The target is a DUF3846 domain-containing protein from Hymenobacter.

Target sequence: MNATLYLPHQSPRAVSVEGLTLPDPTTGLVRIPEPVPALMGCPRGLVDVLASGPQYVAYSVFDCEGKINQAAMVALAEASGVGFELDDEDTILCGPVLVVTSS

Starting nanobody, numbered sequentially along the chain: EVQLLESGGGEVQPGGSLRLSCAASGFPFSYFRMSWYRQAPGKQREWVSTINSGSRTKYAESVKGRFTISRDNAKNTLYLQMSSLRAEDTAVYYCARRNRYFDFSRKGDLHVWGQGTLVTVKP

Structure prediction before any mutation:
């Protein structure tokens, strides 16, 4: 299991996987693990499950006023096979993004 | 099967109010962020508002202070309370659920859409 923190305009940073989990392989649902709010530097209520699959989950900070996180958008597009529209404010990623993968 | 059914649209005078509802079924509603979008005649669809699973909200600048998004997880229902309506708010309003994993049946589409409900603000 690997966990990578993407901050806007910074290189991706590996973070501790302790206490992190992958989505339920049957339902694909995610309970946000207890370490995630601290890793992302935000209250738990602002942690959003952006995308998930059997071997990955991505978290974002909801209602972030920060800069666009283009590196996270590219990494997530590669992991999920889905592109993002820059003119759709609901799909633009701002601020921290945490990506957890099975390997 | 995921279903989203909007209701509550209609005609209203400028300055009036409407409350839109979206009945959701076929998925665990409380786990998903939910959004409203709108499409005016001859224009591209635009984002209006989003509420996440923790009930935190955000709004497009054009509607901030006038619209309130909310959810009732016990009733699997999303709401949009619209106030101080203007002619430029005339549009078909769509309820949307964010897609997650492997249910991406359409390339580049991050949402499942409802059928829409028409809101007309009279000139």

All structures and outcomes here are computed predictions of the interface, not measurements.

The first design makes three changes to the binder, R56Y/R100Y/Y101M. Arg56 in CDR2 rests against the target's Gly45, Leu46 and Phe62. In CDR3, Arg100 touches target Val49, while Tyr101 touches target Gly28 and shares a backbone hydrogen bond with Ser52. The combination is predicted to improve binding and becomes the parent for further changes. Tyr56 keeps the same partners, Tyr100 only grazes the target, and Met101 meets target Val82, which binder Phe104 leaves. A ring may suit the nonpolar patch beside position 56, but no single change can be credited.

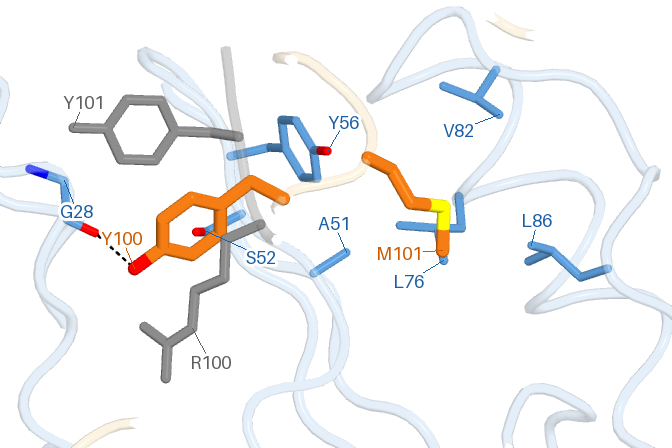
Y101M and R100Y near target Gly28, Ser52 and Val82, with the old binder overlaid on the new pose (old side chains gray, new orange, target blue). Each close-up shows one of several predicted models, with close polar atoms joined by dashes; the description keeps to bonds found in a majority of the models.

S53R replaces a CDR2 serine that has no consistent contact with the target. This design outperforms the parent in silico and takes its place. Arg53 hydrogen-bonds to the backbone of target Val30 and lies against Ile32, so its length probably bridges a gap that serine cannot. CDR3 also gains contacts with target Gly28, Ala51 and Ser52.

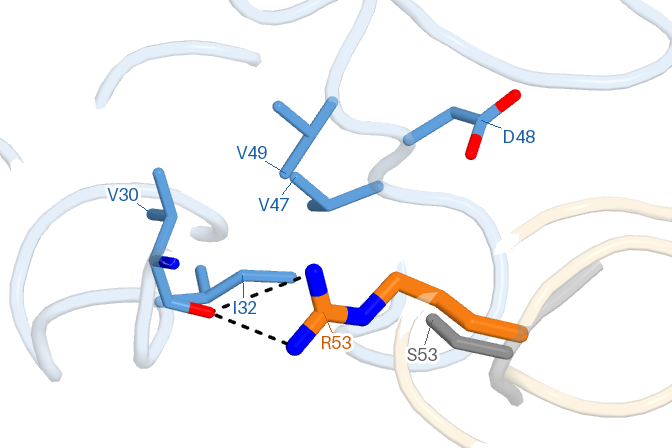
S53R beside target Val30 and Ile32.

Y100I alters a residue that now lies against target Val30, Val49 and Ala51 and hydrogen-bonds to Ser52 through its backbone. The change is predicted to be harmless but brings no gain, so the parent stays. Ile100 retains the Val49 contact and the bonding to Ser52. The ring seems dispensable, plausibly because a branched hydrophobic side chain can support the same backbone pairing.

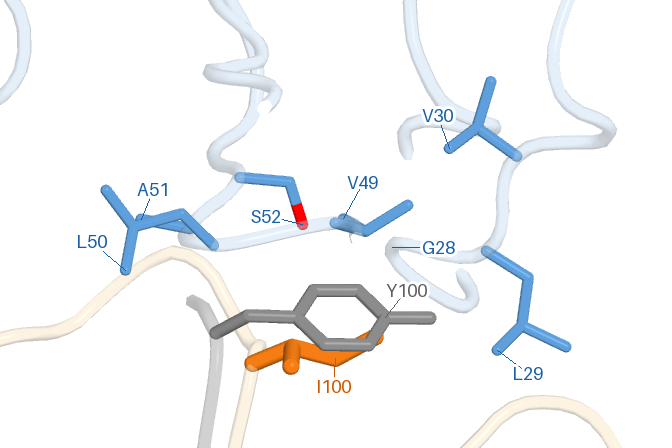
Y100I with target Val30, Val49, Ala51 and Ser52.

In CDR1, Y31F removes the hydroxyl from a tyrosine resting on target Leu29 and Val30. The change is predicted to be helpful and is carried forward. Phe31 keeps both neighbors and also reaches target Arg31. Without its polar tip, the ring may settle more comfortably on this partly hydrophobic loop.

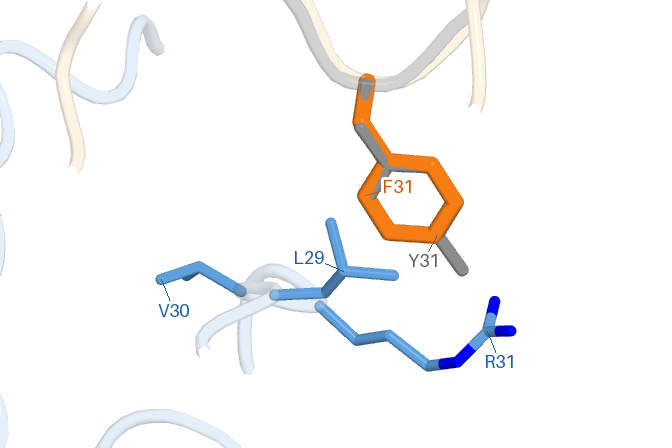
Y31F alongside target Leu29, Val30 and Arg31.

R33Y exchanges a CDR1 arginine that forms salt bridges with target Asp48 and Asp90, hydrogen-bonds to the Asp90 backbone and touches Phe62. The design underperforms the parent by a wide margin in silico and is dropped. Tyr33 hydrogen-bonds to target Asp48 and the Val49 backbone, while binder Arg98 pairs with Asp90 and binder Tyr100 loses its bond to Ser52. The new contacts apparently cannot replace a positive charge shared between the acids.

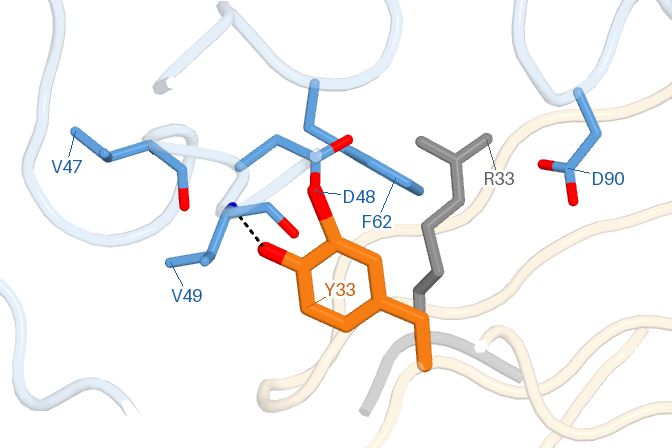
R33Y among target Asp48, Val49, Phe62 and Asp90.

Next comes F31D/K58A/H111A. In the parent, Phe31 covers target Leu29 through Arg31, Lys58 lies against target Phe62 and Asp63, and His111 skims target Asp88 and Asp90. Together the changes are predicted to impair binding severely, and none is kept. The binder shifts, with Asp31 scarcely reaching Leu29, Ala58 retaining only Phe62, and Ala111 out of contact. Swapping a ring for a charge beside nonpolar residues is probably costly, though the alanines may contribute too.

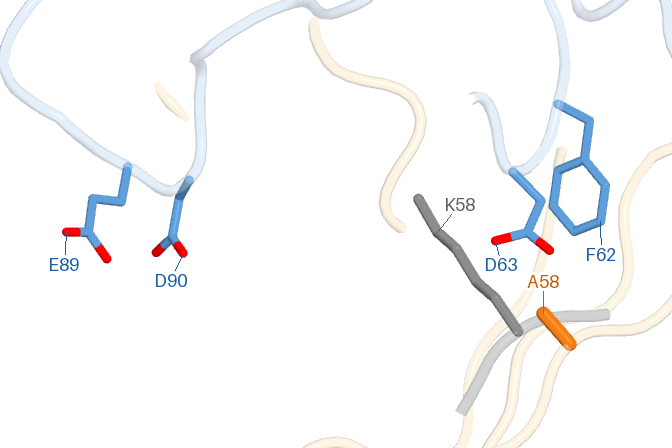
K58A near target Phe62 and Asp63.

Y56F/R98M/N99W involves Tyr56, which sits on target Gly45, Leu46 and Phe62; Arg98, which touches target Thr91; and Asn99, which has no stable partner. The set is predicted to be very harmful, and the parent stands. Phe56 holds the same patch, Met98 meets target Leu50 instead of Thr91, and Trp99 finds nothing to hold. Lost charge or added bulk could disturb CDR3, but this design cannot separate the causes.

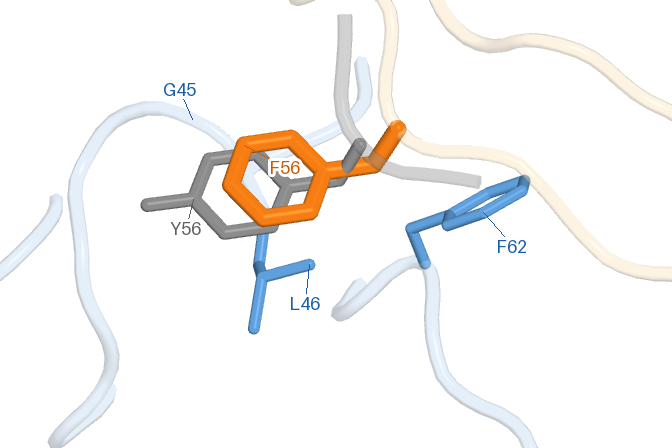
Y56F with target Gly45, Leu46 and Phe62.

N52S shortens a CDR2 asparagine that hydrogen-bonds to the backbone of target Gly45 and touches Phe62. This is predicted to impair binding greatly, so asparagine stays. The binder's new serine still touches Phe62 but loses the hydrogen bond, and contacts made by binder Phe31 and Arg33 thin out. Serine is probably too short to reach the backbone, and that bond may help seat the neighboring loop.

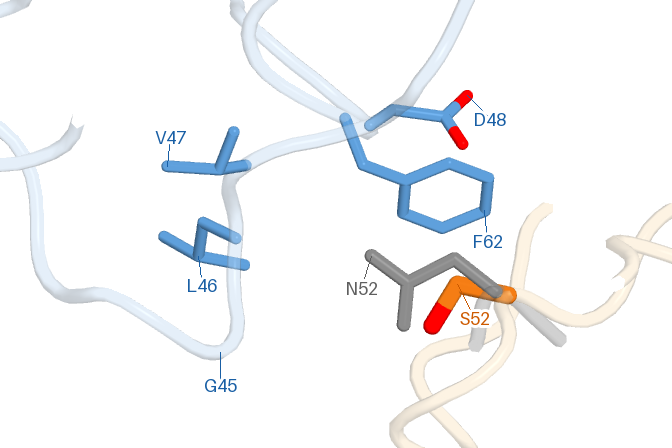
N52S beside target Gly45 and Phe62.

M101N places an amide where methionine now rests on target Gly28 and Leu29. The design underperforms in silico and is set aside. Asn101 makes no lasting contact with the target, suggesting that a shorter, polar side chain is a poor match for this nonpolar stretch.

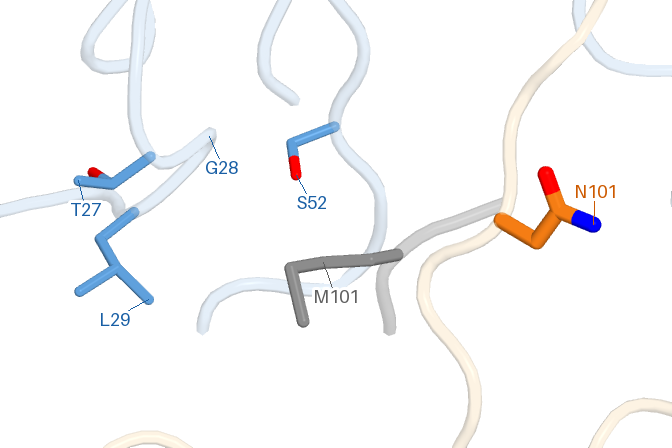
M101N near target Thr27, Gly28 and Leu29.

F102H swaps one ring for another. Binder Phe102 nestles against target Ala51 and Phe84 while its backbone pairs with that of target Ser52. The swap is predicted to be harmful and is not adopted. His102 preserves the backbone bond but loses both hydrophobic contacts, likely because it is smaller and more polar.

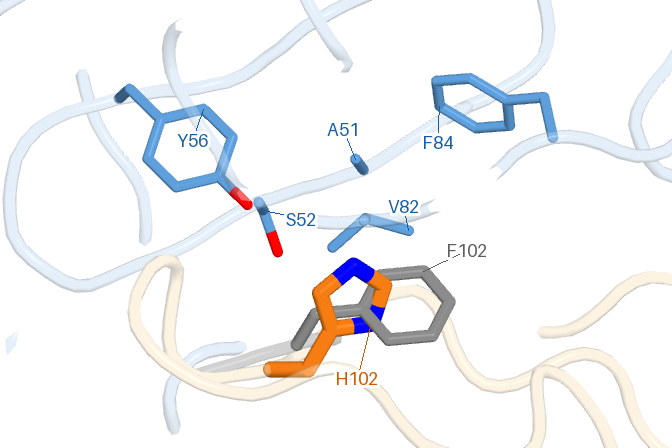
F102H with target Ala51, Ser52 and Phe84.

R33F returns to the arginine that bridges target Asp48 and Asp90 beside Phe62. In silico, the design heavily underperforms the parent, which is retained. Phe33 touches Asp48 and Phe62 but cannot form salt bridges, and binder Tyr100 again loses its bond to target Ser52. As with tyrosine, filling the space appears to be no substitute for pairing with the acids.

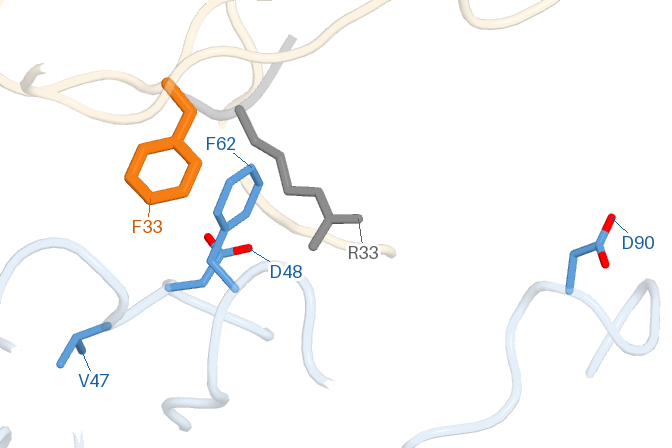
R33F among target Asp48, Phe62 and Asp90.

F104Y adds a hydroxyl to a CDR3 ring that touches Ser80 in a target helix. Predicted binding is essentially unchanged, and the parent stays. Tyr104 touches neighboring target Ala79 instead, which looks like an even trade.

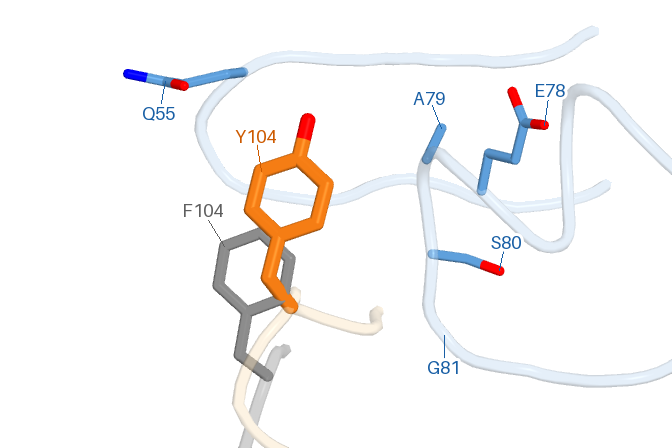
F104Y near target Ala79 and Ser80.

R33E/Y100H/G108W alters the arginine paired with target Asp48 and Asp90, the tyrosine contacting target Val30, Val49 and Ser52, and a glycine with no regular partner. The combination is predicted to impair binding and is discarded. The binder shifts, Glu33 sits near the like charge of Asp48, His100 loses Val30, and Trp108 brushes target Thr91. Repulsion plausibly contributes, but the contacts do not explain why this design suffers less than those with a ring at position 33.

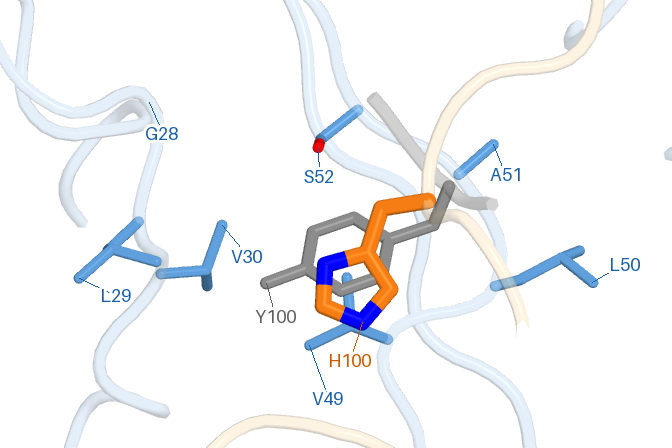
Y100H with target Val30, Val49 and Ser52.

R98H/F102L/K107E lies entirely within CDR3. Arg98 touches target Thr91, Phe102 engages target Ala51, Ser52 and Phe84, and Lys107 just reaches target Val82. These changes are predicted to be strongly harmful, leaving the parent in place. His98 and Glu107 lack stable contacts, while Leu102 moves to target Tyr56 and Ser80 and gives up its backbone bond. The loop may have lost several supports at once, though their individual weight is unknown.

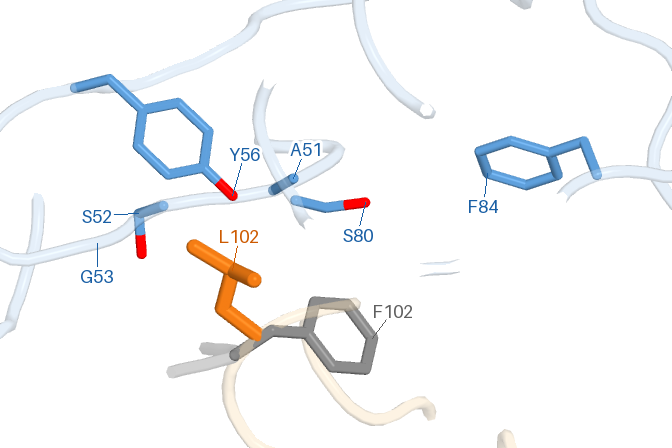
F102L among target Ala51, Ser52, Tyr56, Ser80 and Phe84.

M101L puts a branched side chain in place of the methionine on target Gly28 and Leu29. The design underperforms the parent in silico, so methionine is kept. Leu101 relocates to target Leu76 and Phe84 and forms a backbone hydrogen bond with Leu50. Leucine and asparagine both leave the original patch, which suggests that methionine's length and flexibility matter here beyond hydrophobicity alone.

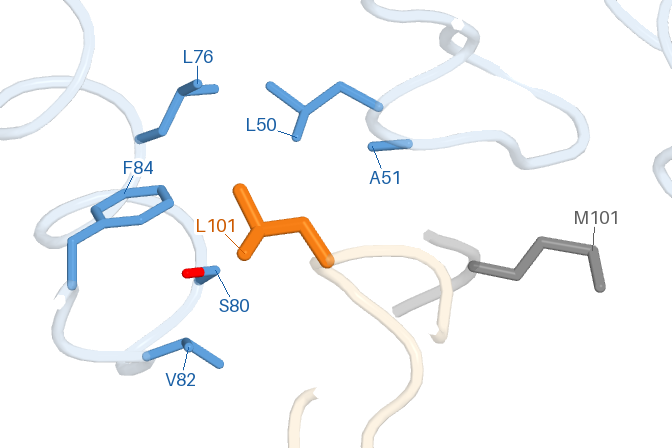
M101L near target Leu50, Leu76 and Phe84, with the old binder overlaid on the new pose.

F104M replaces the ring touching target Ser80 with a flexible chain. The change is predicted to be neutral and is not carried forward. Met104 keeps that contact, and binder Tyr100 gains a hydrogen bond to the backbone of target Val30. Position 104 seems not to need an aromatic ring.

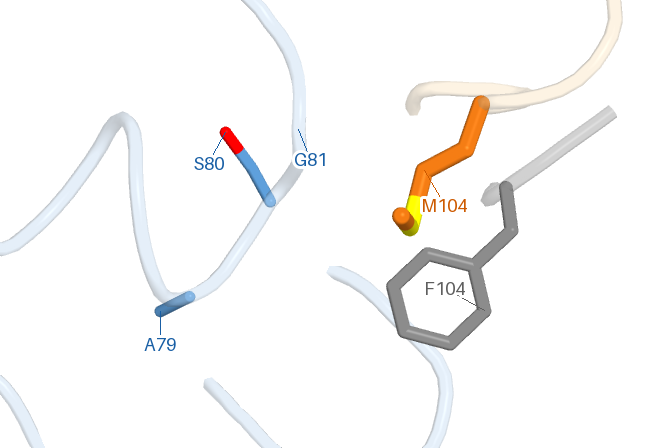
F104M beside target Ala79, Ser80 and Gly81.

The best design overall carries Y31F/S53R/R56Y/R100Y/Y101M and far outperforms the starting nanobody in silico, with a confidently modelled interface.

Final sequence: EVQLLESGGGEVQPGGSLRLSCAASGFPFSFFRMSWYRQAPGKQREWVSTINRGSYTKYAESVKGRFTISRDNAKNTLYLQMSSLRAEDTAVYYCARRNYMFDFSRKGDLHVWGQGTLVTVKP

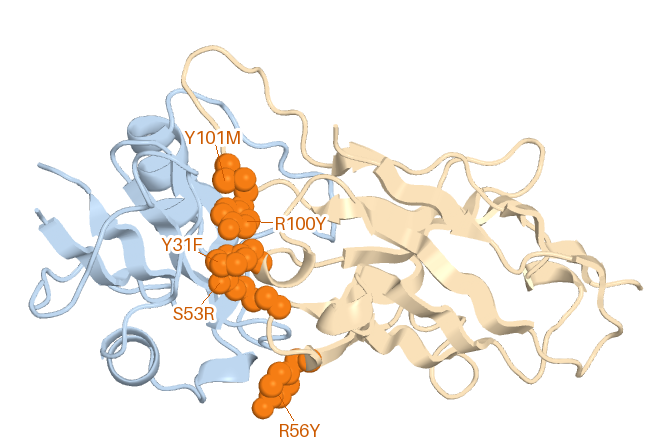
The whole final complex, with the target pale blue, the binder pale orange and side chains that differ from the start as orange spheres.

Against this target, the predictions favor a binder with a well-matched polar center. Binder Arg33 pairs with target Asp48 and Asp90, supported by hydrogen bonds from binder Ser35 and Thr50 to Asp90. Asparagine at 52 and arginine at 53 reach the target's backbone at Gly45 and Val30, whereas serine at either position misses the bond.

Around that center, they favor nonpolar contact: phenylalanine at 31 on the target's Leu29 loop, methionine at 101 on target Gly28 and Leu29, and phenylalanine at 102 against target Ala51 and Phe84, with the CDR3 backbone paired to target Ser52. Binder Tyr56, Lys58 and Arg98 also line the interface, although their roles are tested only in combinations. There is more freedom at 100, which accepts tyrosine or isoleucine, and at 104, which accepts phenylalanine, tyrosine or methionine.

The predictions argue against removing the positive charge at 33, shortening 52, placing asparagine or leucine at 101, and trading the hydrophobic ring at 102 for a polar one.